Mutating an antibody Fv against a Brachyspira nuclease

Target, a Brachyspira nuclease or one domain of it: MKIFKFLFLLLLISHLSYSQDKTVYITEKGKKYHRQYCRTTKNSNTTAISLSKAKSMGYSVCKVCNP

Starting antibody Fv: VH: QVQLVQSGAEVKKPGSSVKVSCKASGGTFSNVGFGWVRQAPGQGLEWVGSVFASEGDTNYARKFQGRVTITADKSSNIAYMELTSLRFEDTAVYYCARSKTEDDDGEGGGFSHALDVWGQGTTVTVSS VL: QSALTQPPSASGSPGQSVTISCTGTYNGVVNLDFVSWYQQHAGKVPKLMIFEVSKRPSGVPDRFSGSKSGNTASLTVSGLQAEDEADYYCSSLVIKLIEYVFGGGTKLTVL

The site on the target centres on a helix bearing Ser52, Lys53, Lys55, Ser56 and Met57, followed by a loop from Gly58 to Ser60. Alongside lie a lysine-rich loop, Thr27 to Lys32, and the strand residues Ile26, Thr47 and Ile49. The heavy chain covers most of the helix, while the light chain reaches the strands and much of the lysine-rich loop.

All structures and outcomes here are computed, and none comes from an experiment. Numbering is sequential along each chain. Each mutant is made from and compared with the baseline, the best design up to that point.

1. Light-chain Ile95Arg replaces a CDR-L3 residue that packs against target Thr47. It is predicted to diminish binding, and no reliable pose emerges. A long, charged side chain is probably a poor substitute for compact hydrophobic packing on the strand.

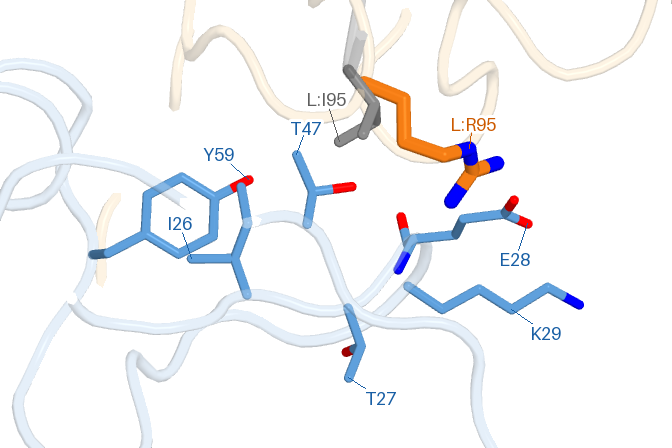
Light-chain Ile95Arg overlaid on the baseline pose near target Ile26, Glu28 and Thr47, with the old side chain gray, the new one orange and target residues blue. Only one of the repeated predictions is pictured each time, with dashes for its possible hydrogen bonds; the text counts only contacts that most of the models share.

2. Heavy-chain Glu55Asp shortens a CDR-H2 acid that lies against target Lys55 and forms a salt bridge with it. Predicted binding diminishes, and the complex cannot be modelled with confidence. Since the charge is preserved, reach is the likely problem.

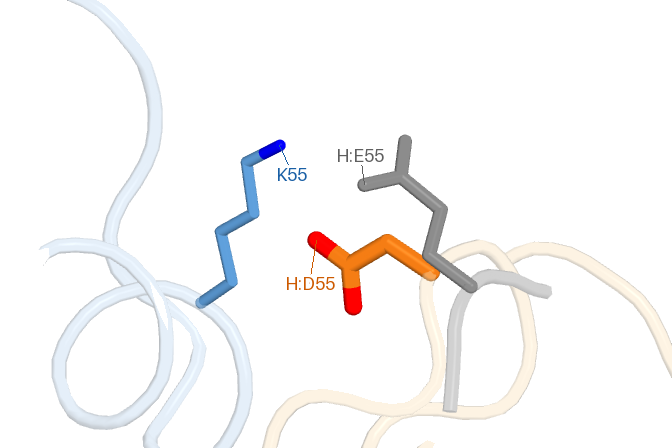
Heavy-chain Glu55Asp overlaid on the baseline pose beside target Lys55.

3. Light-chain Phe34Leu removes a CDR-L1 ring that rests on target Lys31. Predicted binding is about unchanged, so the baseline stays. Leucine only grazes target Gly30, Lys31 and Tyr59. Light-chain Asn31 may compensate by packing on target Glu28 and Lys29, while its hydrogen bond moves from the Glu28 backbone to that of Gly30.

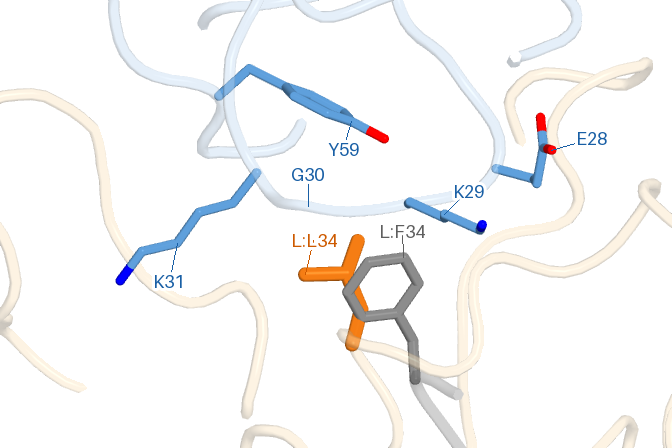
Light-chain Phe34Leu with the target's Glu28 to Lys31 loop and Tyr59.

4. Light-chain Tyr100Met alters a CDR-L3 residue that just brushes target Met57. The mutation is predicted to diminish binding and leaves the pose uncertain. So faint a contact hardly explains this, though the ring may help support the antibody's own loops.

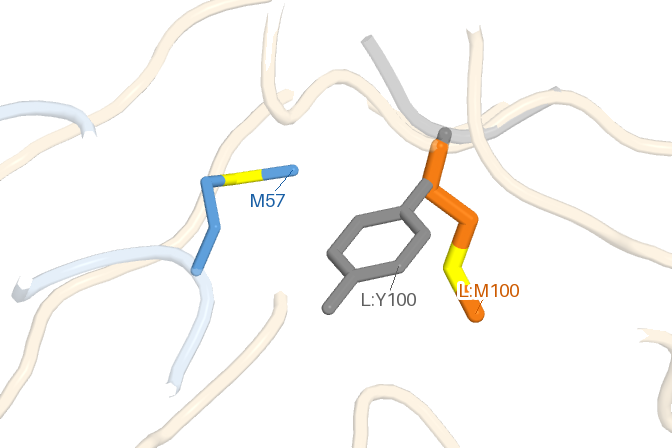
Light-chain Tyr100Met overlaid on the baseline pose beside target Met57.

5. Light-chain Tyr100Arg puts a positive charge in place of the same tyrosine at the edge of target Met57. This too is predicted to diminish binding, with no dependable pose. Neither a neutral nor a charged flexible chain substitutes, which suggests that the tyrosine's shape matters.

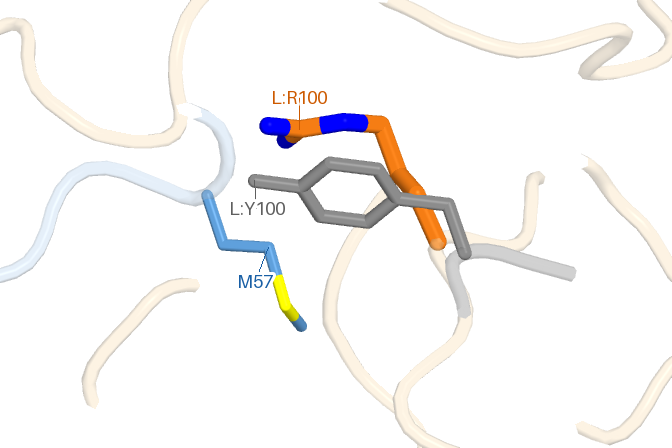
Light-chain Tyr100Arg beside target Met57.

6. Heavy-chain Glu102Asn neutralizes a CDR-H3 residue that forms a salt bridge with target Lys31. It is predicted to boost binding and becomes the baseline. Asparagine makes only glancing contact with target Lys31 and Gly58, so the contacts do not explain the gain. Possibly the acidic CDR-H3 benefits from shedding a charge, with other acids available to pair with the lysine.

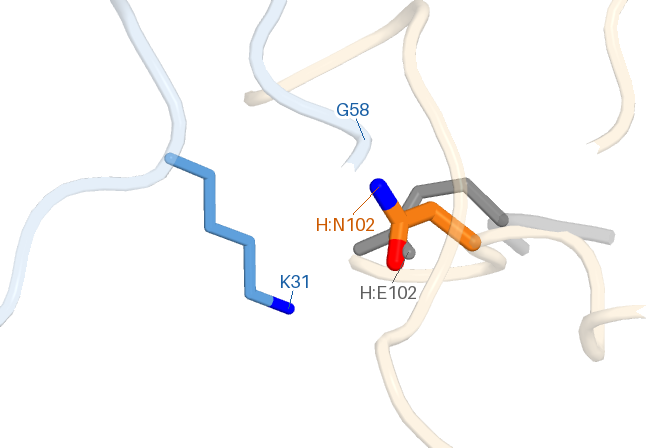
Heavy-chain Glu102Asn with target Lys31 and Gly58.

7. Heavy-chain Gly110Ser adds a small side chain where CDR-H3 skims target Gly58 and Ser60. The prediction is diminished binding, without a trustworthy pose. The loop may need glycine's backbone freedom here, or simply lack room.

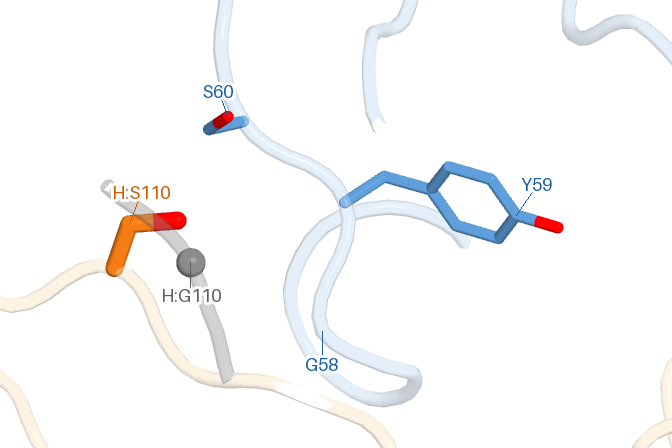
Heavy-chain Gly110Ser beside target Gly58, Tyr59 and Ser60.

8. Heavy-chain Asn59Asp turns an amide into an acid where CDR-H2 packs on target Lys53 and Met57. Predicted binding diminishes sharply, and no convincing pose is found. Despite the nearby lysine, a carboxylate may be costly to bury against methionine, and it cannot donate hydrogen bonds as the amide can.

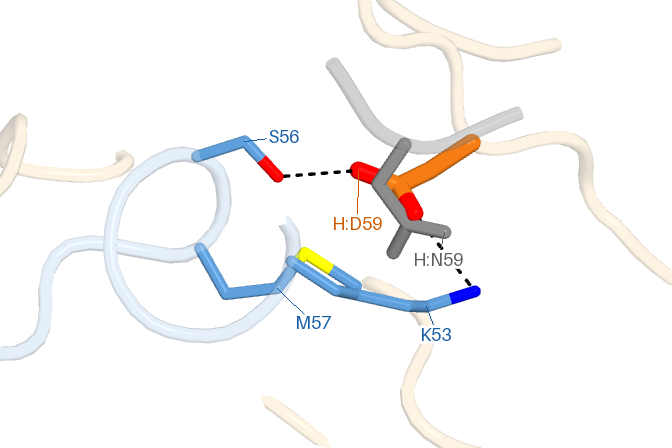
Heavy-chain Asn59Asp with target Lys53, Ser56 and Met57.

9. Heavy-chain Phe111Arg replaces a CDR-H3 residue that packs across target Ser56, Met57 and Gly58 and forms a backbone-to-backbone hydrogen bond with Gly58. It is predicted to diminish binding, and the placement becomes unreliable. Arginine presumably covers this uncharged patch less well than a flat, nonpolar ring.

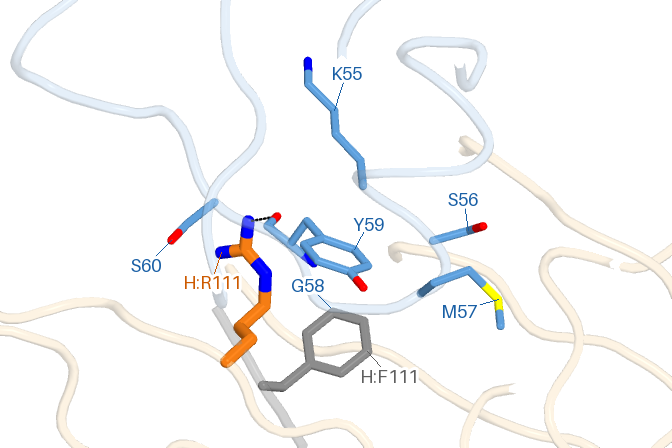
Heavy-chain Phe111Arg against the target stretch from Lys55 to Ser60.

10. Light-chain Phe34Tyr adds a hydroxyl to the ring lying on target Lys31. Binding is predicted to diminish, with no secure pose. Since leucine was tolerated on the earlier baseline, the extra length or polarity is the likely trouble.

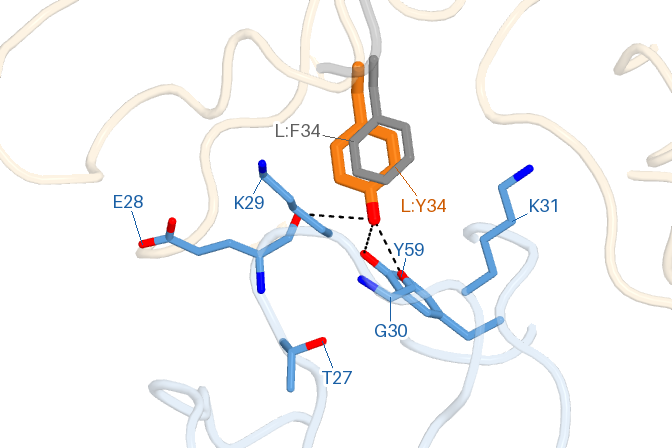
Light-chain Phe34Tyr with the target's Thr27 to Lys31 loop and Tyr59.

11. Heavy-chain Phe111Ser swaps the ring covering target Ser56, Met57 and Gly58 for a small polar group. This is predicted to diminish binding. Serine keeps the backbone hydrogen bond to target Gly58 and adds one to Lys55, but the ring's packing is gone. Heavy-chain Asn59 gains hydrogen bonds to target Lys53 and Ser56, while heavy-chain Phe52, Glu55 and Asp57 stop packing on target Lys55. The added hydrogen bonds apparently cannot pay for the lost packing.

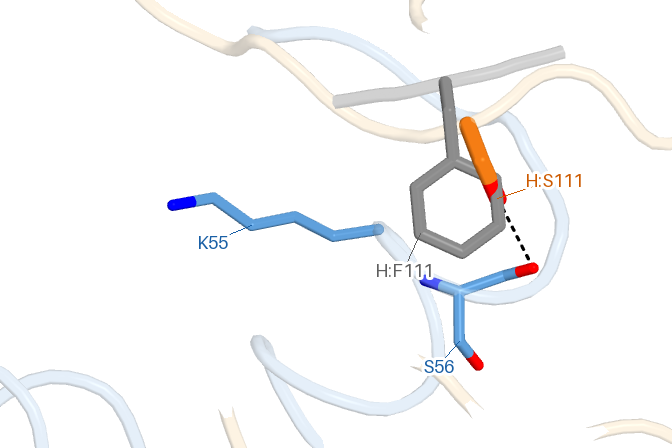
Heavy-chain Phe111Ser near target Lys55 and Ser56, with the baseline antibody overlaid on the mutant's pose.

12. Heavy-chain Gly108Glu places an acid where CDR-H3 lightly meets target Lys32 and Ser60. Predicted binding holds roughly level, and the mutation is not kept. A backbone hydrogen bond to target Ser60 appears, while heavy-chain Asp104 loses a salt bridge with target Lys31. The two effects may cancel.

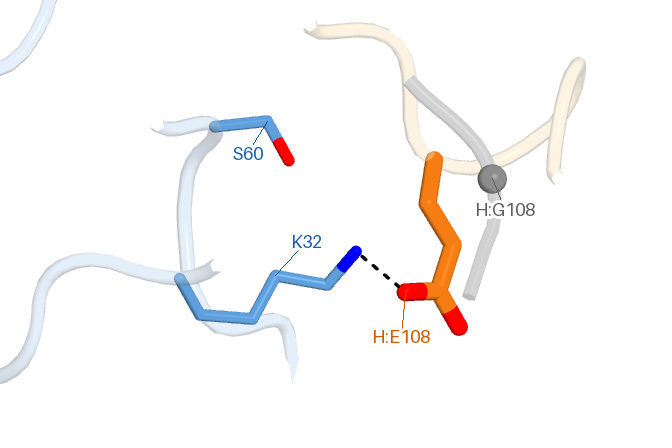
Heavy-chain Gly108Glu with target Lys32 and Ser60.

13. Heavy-chain Gly109Leu introduces bulk at the next CDR-H3 glycine, which is in marginal contact with target Ser60. It is predicted to diminish binding greatly, and yields no credible pose. Leucine may crowd the target or disturb the turn leading into heavy-chain Phe111.

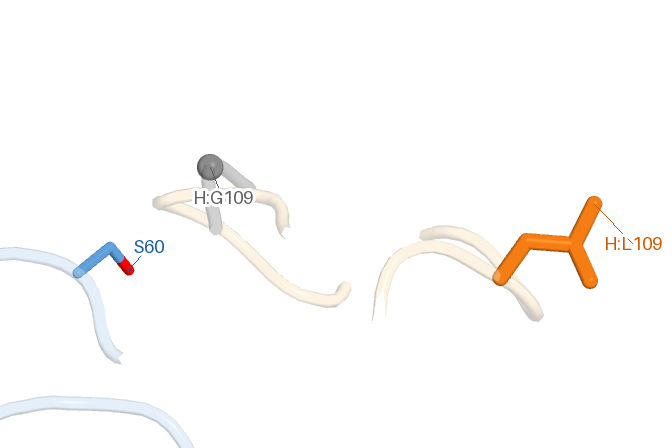
Heavy-chain Gly109Leu overlaid on the baseline pose beside target Ser60.

14. Light-chain Asn31Asp changes a CDR-L1 residue that hydrogen-bonds to the backbone of target Glu28. Predicted binding is much diminished, and the pose is left in doubt. Aspartate cannot donate to a backbone carbonyl and would bring negative charge near the glutamate, and either could account for the loss.

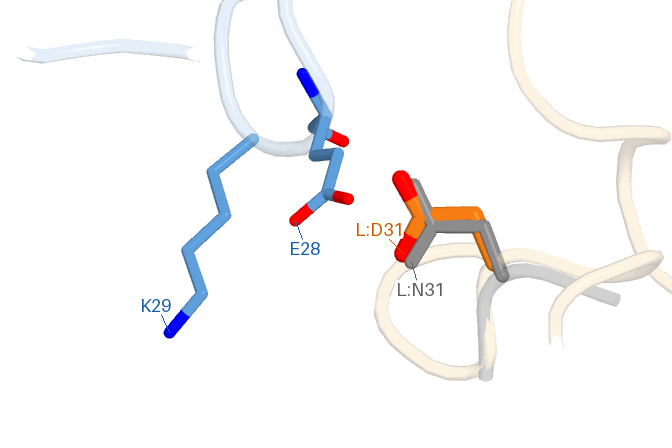
Light-chain Asn31Asp overlaid on the baseline pose near target Glu28 and Lys29.

15. Heavy-chain Phe111Trp enlarges the ring over target Ser56, Met57 and Gly58. The mutant is predicted to diminish binding and has no well-defined pose. Together with arginine and serine, this suggests a fit that depends on phenylalanine's size as well as its nonpolar character.

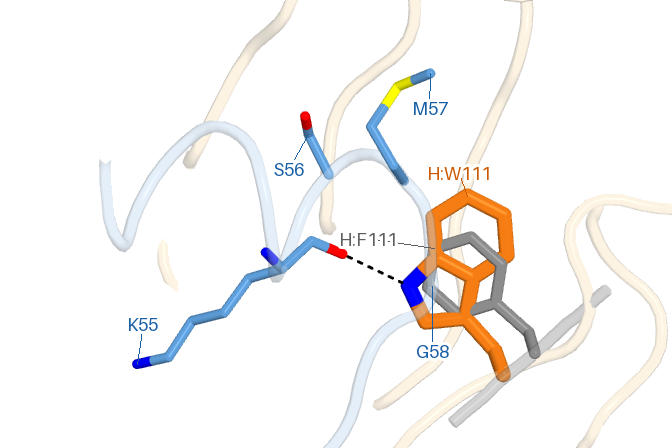
Heavy-chain Phe111Trp against target Lys55, Ser56, Met57 and Gly58.

16. Light-chain Ile98Pro replaces a CDR-L3 residue that packs on target Ile49. The mutation is predicted to boost binding and joins heavy-chain Glu102Asn in the baseline. Proline keeps the contact with target Ile49 and also packs on Lys53 and Met57. Its compact ring seems to fit between strand and helix, and may also stiffen the loop.

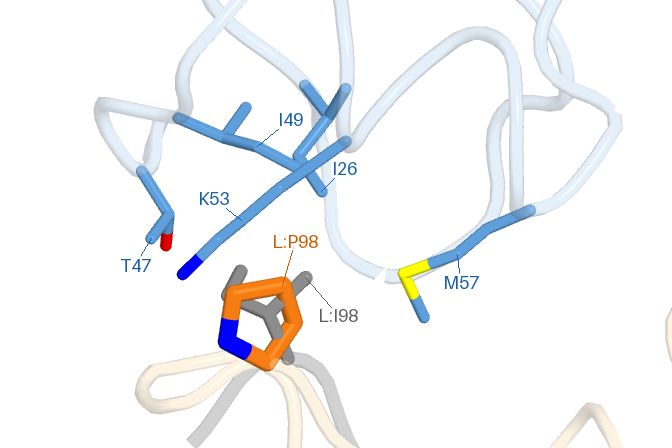
Light-chain Ile98Pro among target Ile26, Thr47, Ile49, Lys53 and Met57.

17. Light-chain Asp33Tyr puts an aromatic ring in place of a CDR-L1 acid that packs on target Lys29. It is predicted to boost binding substantially and is kept. Tyrosine packs on both target Glu28 and Lys29, while light-chain Ile95 loses contact with Glu28. Heavy-chain Gly108 gains a backbone hydrogen bond to target Ser60, and heavy-chain His113 a hydrogen bond to Tyr59. The ring probably suits the aliphatic stems of the glutamate and lysine, and removing an acid near Glu28 may also help.

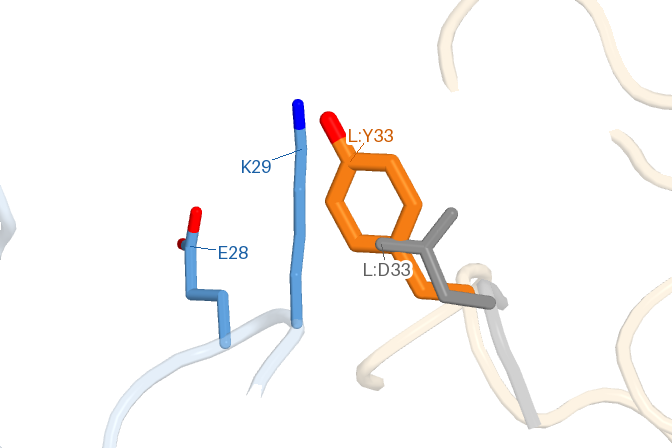
Light-chain Asp33Tyr with target Glu28 and Lys29.

The best design overall carries heavy-chain Glu102Asn + light-chain Asp33Tyr + light-chain Ile98Pro. It is predicted to bind far better than the starting antibody, and its interface is modelled with confidence.

Final sequence: VH: QVQLVQSGAEVKKPGSSVKVSCKASGGTFSNVGFGWVRQAPGQGLEWVGSVFASEGDTNYARKFQGRVTITADKSSNIAYMELTSLRFEDTAVYYCARSKTNDDDGEGGGFSHALDVWGQGTTVTVSS VL: QSALTQPPSASGSPGQSVTISCTGTYNGVVNLYFVSWYQQHAGKVPKLMIFEVSKRPSGVPDRFSGSKSGNTASLTVSGLQAEDEADYYCSSLVIKLPEYVFGGGTKLTVL

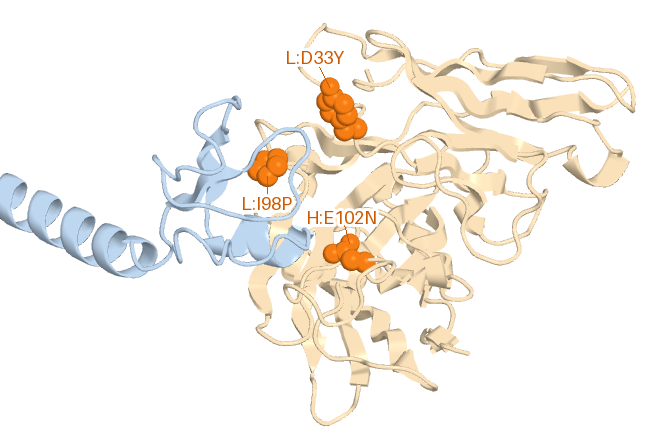
The whole final complex, with the target pale blue, the antibody pale orange and the side chains that differ from the start as orange spheres.

The predictions favor close packing around target Met57 and its neighbours. That means phenylalanine at heavy-chain 111, proline at light-chain 98 and tyrosine at light-chain 100, which in the final model hydrogen-bonds to the Met57 backbone, as does heavy-chain His113. On the target's lysine-rich loop they favor tyrosine at light-chain 33, a neutral amide at light-chain 31, and phenylalanine or leucine rather than tyrosine at light-chain 34. Light-chain 95, by the strands, does better as isoleucine than as arginine.

Although the site is rich in lysine, the predictions favor acids only in particular places. Heavy-chain Glu55 pairs with target Lys55 and appears to need its full length, and light-chain Glu52 pairs with target Lys31, but heavy-chain 102 does better as asparagine. The changes to avoid are aspartate in place of heavy-chain Asn59 or light-chain Asn31, arginine near target Met57, and added bulk at heavy-chain Gly109 and Gly110.